Scientist: The target is a DUF3224 domain-containing protein: MDTTETITARFEVTGWDPEPLAGLDGDWVGAIVMRKRYTEGLVGESVAHFVSSGTEEGGRGYLAAERVTGALPDGRNGSFTVHHGALQHPDDPSAFGYIVPGTGTGDFAAFRGEARILHDERGPFFVLSLAG

The starting nanobody is: QVQLVETGGGLVQAGGSLRLSCVASGGTFRTIDSGWFRQAPGKERDFVAGINIIEFGTYYQDSVKGRFTISRDNAKNTVYLQMNSLKPEDTAVYYCKATVLRRRGGKSPDDVWGRGTLVTVSS

Where does it sit?

Colleague: Mostly on the target's strands. Numbering sequentially along each chain, binder CDR2 lies against target F50, Y62 and H119, while CDR1 and CDR3 cover target E12 to W16. None of these binders has been made or assayed; all structures and binding effects are computed.

Scientist: Does K97P, in CDR3, push affinity up or down?

Colleague: Down, in the prediction. Binder K97 only grazes target E121, yet the proline variant has no reliable placement. Proline may distort the loop's base.

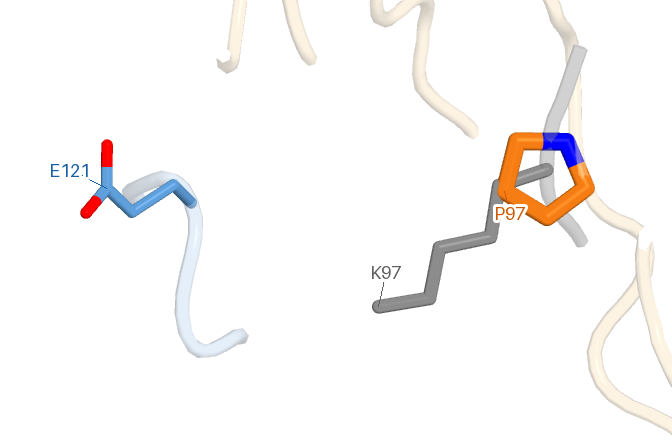
K97P near target E121, with the old side chain gray, the new one orange and target residues blue. Each close-up shows one of several predicted models, with close polar atoms joined by dashes; the description keeps to bonds found in a majority of the models.

Scientist: Does the CDR2 variant E55R hold on as well as before?

Colleague: No, it is predicted to hold less well. Binder E55 forms a salt bridge with target K36 and rests against F50, Y62 and I117. Arginine gives no dependable model, perhaps because it brings bulk and positive charge near that lysine.

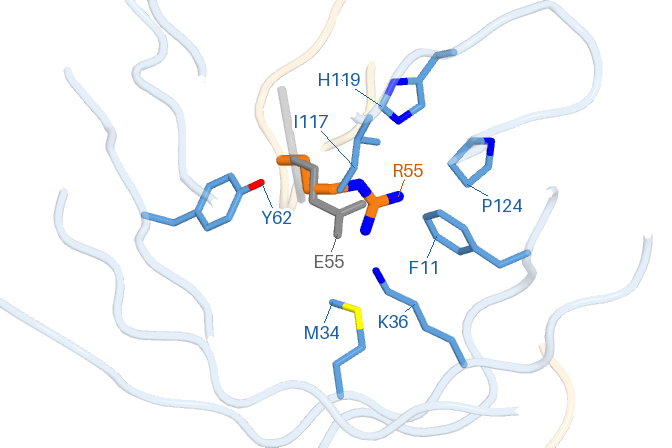
E55R among target K36, Y62 and I117.

Scientist: Would E55D help or hurt?

Colleague: It is predicted to help greatly, and becomes the best design so far. Aspartate gives up the salt bridge but keeps target Y62 and hydrogen-bonds to target H119. The shorter acid may fit better and escape the repulsion glutamate faces from target E66.

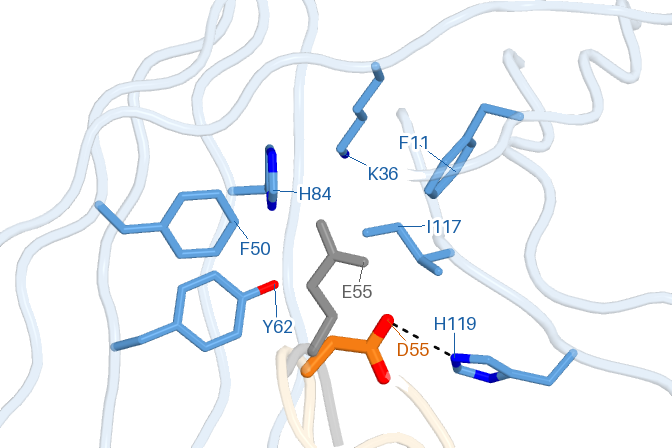
E55D with target K36, Y62 and H119.

Scientist: Is binding impaired by D55L?

Colleague: Yes, severely, by prediction. Leucine reaches target F11, F50, I117 and P124, but loses Y62 and the H119 hydrogen bond, while binder I54 loses target F50. Extra hydrophobic contact apparently cannot replace the small polar group.

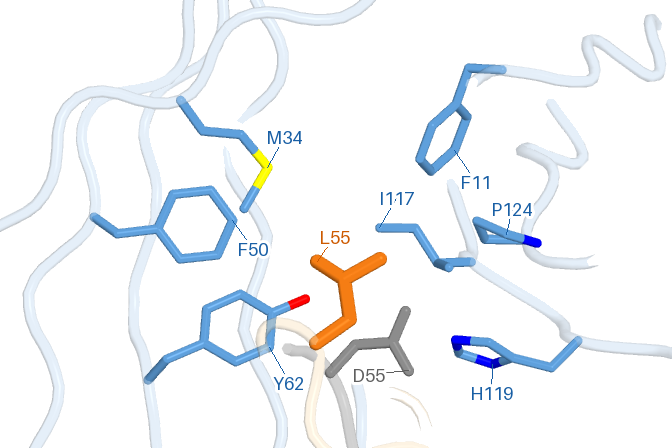
D55L with target F11, F50, I117 and P124.

Scientist: After R30N/K107R, does binding go down?

Colleague: Yes, predicted binding falls. In CDR1, binder R30 lies against target W16 and P18, and the shorter asparagine reaches only W16. At CDR3 position 107, either residue merely brushes the target around T14. Lost reach could matter, but the mutations are not separated.

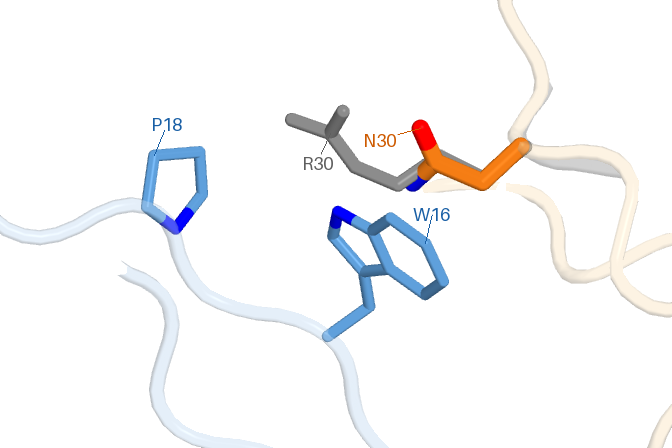
R30N beside target W16 and P18.

Scientist: What's the likely effect of G57A/K107R?

Colleague: A predicted gain, and both carry forward. In CDR2, binder G57 hardly meets target H119, whereas alanine's methyl settles against it. Binder R107 again only skims target T14 and R37. The added packing is a plausible cause, though neither mutation appears alone.

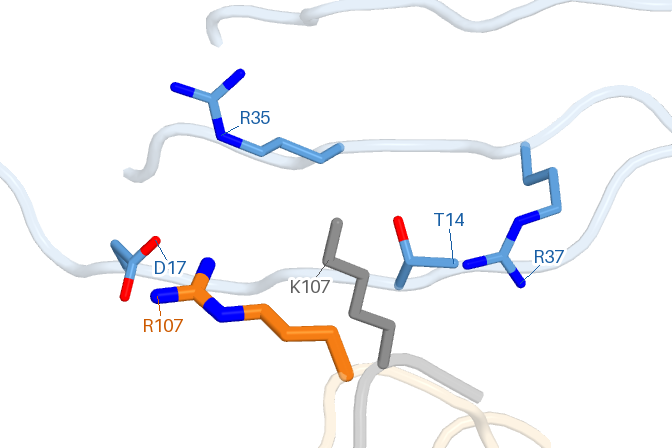
K107R near target T14 and R37.

Scientist: Which way does D33G move affinity?

Colleague: Far down, as modelled, with no trustworthy pose. Binder D33, in CDR1, barely reaches target H119 at this stage, though they hydrogen-bond in the starting design. Glycine removes that option and may loosen the loop.

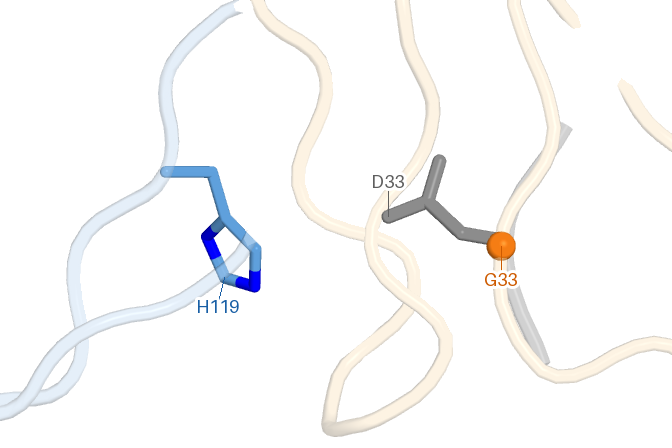
D33G beside target H119.

Scientist: Does the I54P variant hold on as well?

Colleague: Yes, and even better in the prediction, so it carries forward. Both residues sit against target W16, M34 and F50, and binder N74 actually loses a hydrogen bond to target E56. The contacts don't explain the gain; proline may stiffen CDR2 in a suitable shape.

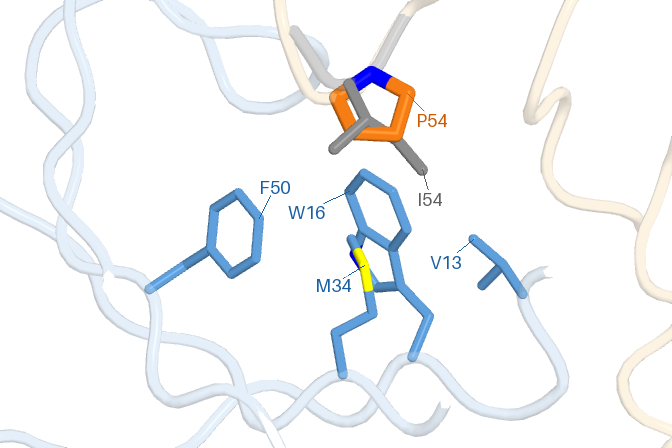
I54P against target W16, M34 and F50.

Scientist: Would R30N/D55E help or hurt?

Colleague: Hurt, by prediction. Binder N30 keeps target W16, and binder E55 keeps target Y62 and the H119 hydrogen bond while adding I117. Nothing obvious is lost. The result agrees with the earlier preference for aspartate, but R30N may contribute.

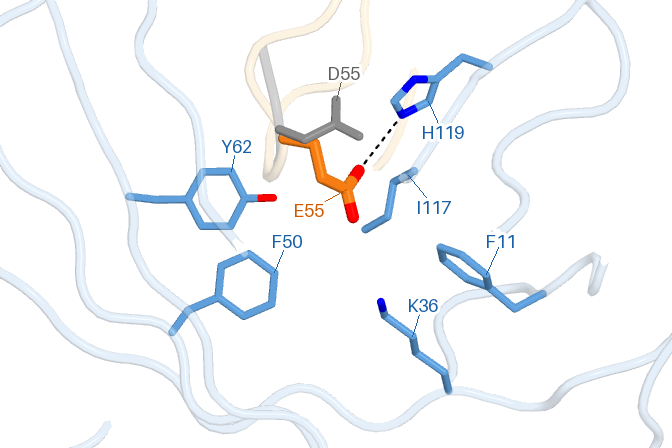
D55E with target Y62, I117 and H119.

Scientist: Is binding impaired by L101F/R107N?

Colleague: Yes, heavily, in the model. Binder L101, in CDR3, covers target V13, T14 and G15; phenylalanine loses V13. Binder N107 removes a positive charge near target R35 but makes only glancing contacts. A rigid ring may suit this strand poorly, though either mutation could be responsible.

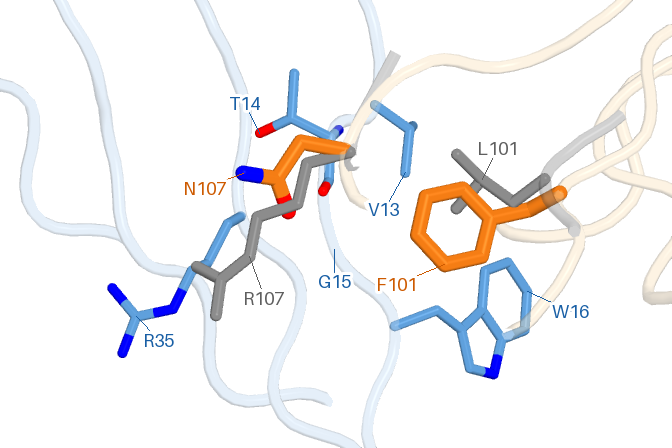
L101F/R107N near target V13, T14, G15 and R35.

Scientist: Does binding drop after Y59V?

Colleague: No, predicted binding stays about level, and the best design so far stands. Valine at this CDR2 position touches target H119 and D120 as tyrosine does, so the ring seems dispensable. Target H119 swaps partners, hydrogen-bonding to binder D33 instead of D55 and leaving binder N52 and A57.

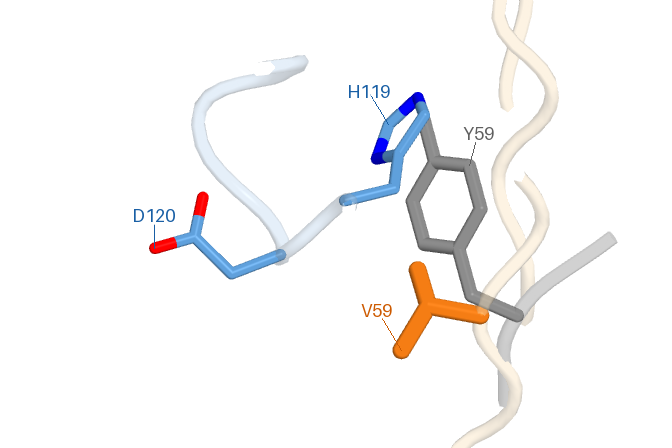
Y59V beside target H119 and D120.

Scientist: What should we expect from F56Y/P109D?

Colleague: A large predicted loss, with no credible complex. Binder F56, in CDR2, nestles among target R60, G61, Y62, A86 and Q88, where a hydroxyl may not fit. Binder P109, in CDR3, rests on target E12, which could repel aspartate. Either might be the cause.

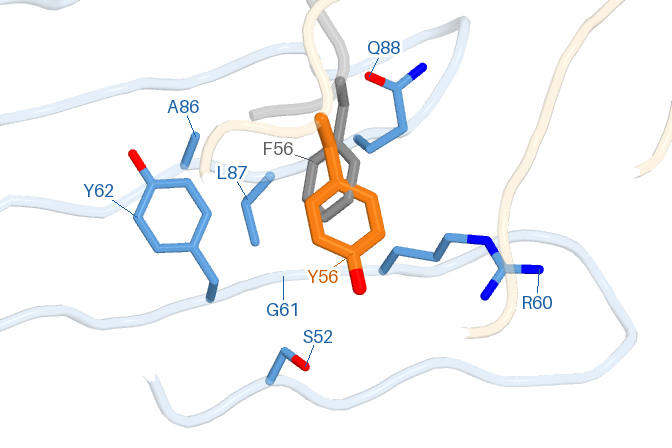
F56Y among target R60, G61, Y62, A86 and Q88.

Scientist: Does D55G raise or lower affinity?

Colleague: It lowers computed affinity sharply and leaves the placement uncertain. Glycine has no side chain to meet target Y62 or hydrogen-bond to H119, so smallness alone seems insufficient.

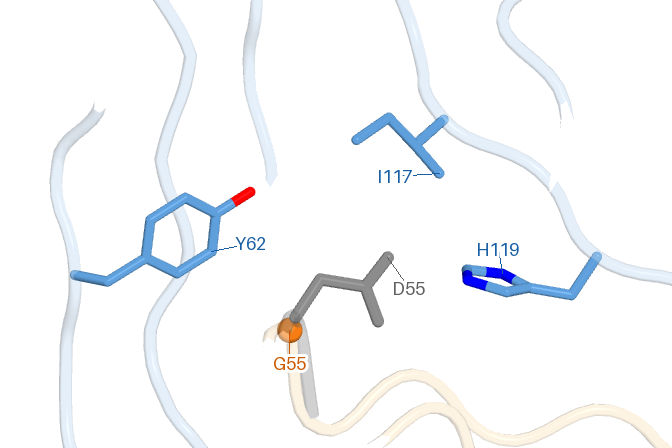
D55G near target Y62, I117 and H119.

Scientist: Does T58N/Y59A keep its hold?

Colleague: Yes, its predicted hold improves, and both mutations stay. In CDR2, binder 58 trades a slight touch on target P90 for one on H119, and binder A59 keeps target H119 but loses D120. Target H119 swaps partners just as with Y59V, which brought no gain, so the contacts leave this improvement unexplained.

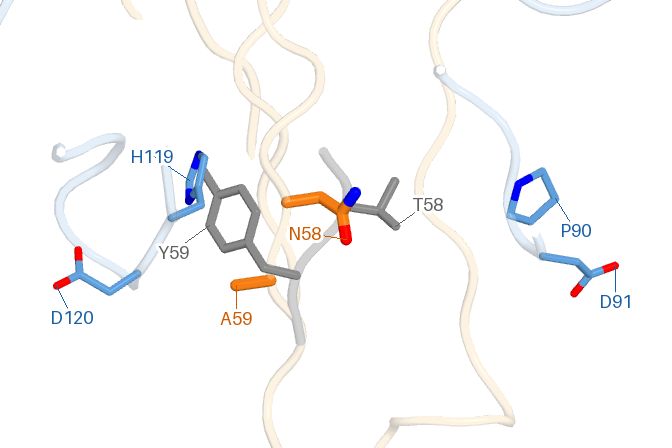
T58N/Y59A near target P90, H119 and D120.

Scientist: Would K97N help or hurt?

Colleague: Hurt badly, as predicted, leaving no settled pose. With proline also unfavorable, binder K97 may support CDR3 or supply useful charge near target E121, despite scarcely touching it.

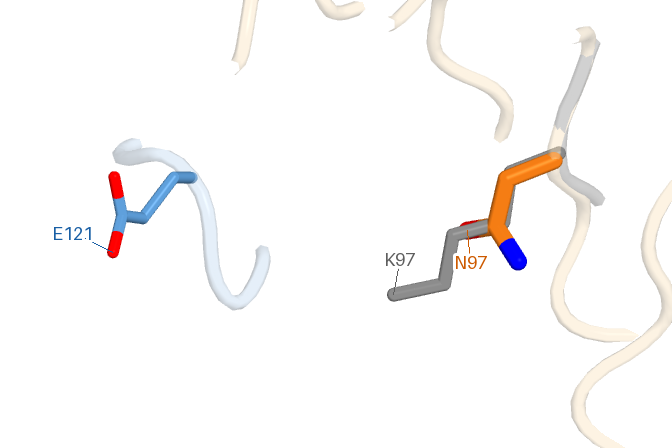
K97N near target E121.

Scientist: Is binding impaired by R107W?

Colleague: Yes, predicted binding is far weaker. Binder R107 now lies against target T14, and the tryptophan variant cannot be placed with confidence. A broad ring may be harder to accommodate than a flexible chain.

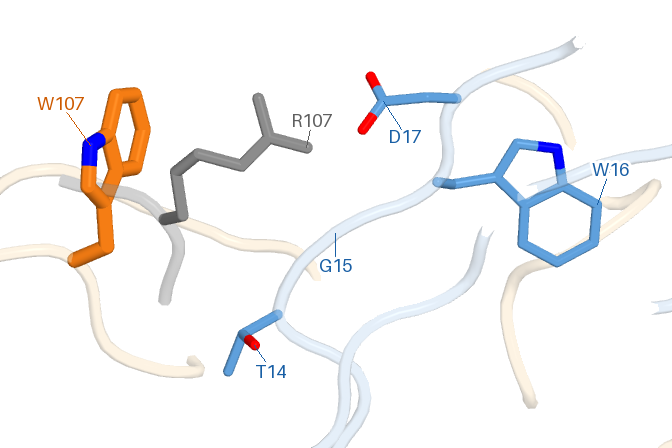
R107W near target T14, G15 and W16.

Scientist: Which design is best overall?

Colleague: The one carrying I54P/E55D/G57A/T58N/Y59A/K107R, with a confidently modelled interface and far better predicted binding than the start: QVQLVETGGGLVQAGGSLRLSCVASGGTFRTIDSGWFRQAPGKERDFVAGINIPDFANAYQDSVKGRFTISRDNAKNTVYLQMNSLKPEDTAVYYCKATVLRRRGGRSPDDVWGRGTLVTVSS

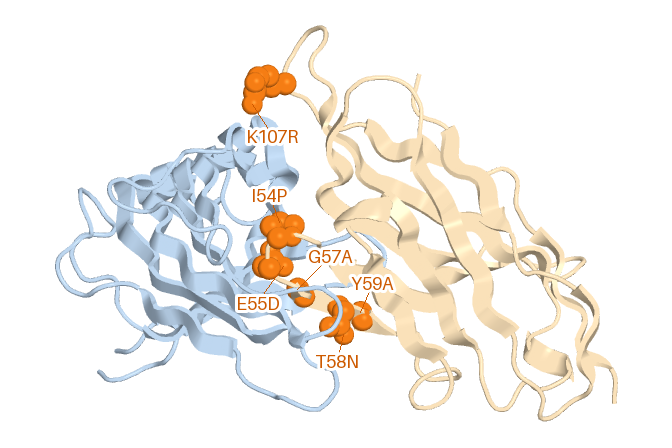
The final complex, target pale blue and binder pale orange, with side chains that differ from the start as orange spheres.

Scientist: So what does this target want?

Colleague: The predictions favor an interface centered on CDR2: proline at binder 54 against target W16, M34 and F50, a short acid at 55 by target Y62, and the phenylalanine retained at 56 between target R60 and Q88. Small residues suit binder 57 and 59, although those gains come in pairs of mutations. Binder D33 supplies the final hydrogen bond to target H119, and K97 is worth keeping.

Along target E12 to W16, they favor keeping binder R30, L101 and P109, on evidence from paired mutations, and a long, flexible residue at 107. They disfavor glycine at binder 33, tryptophan at 107, proline or asparagine at 97, and arginine, leucine or glycine at 55.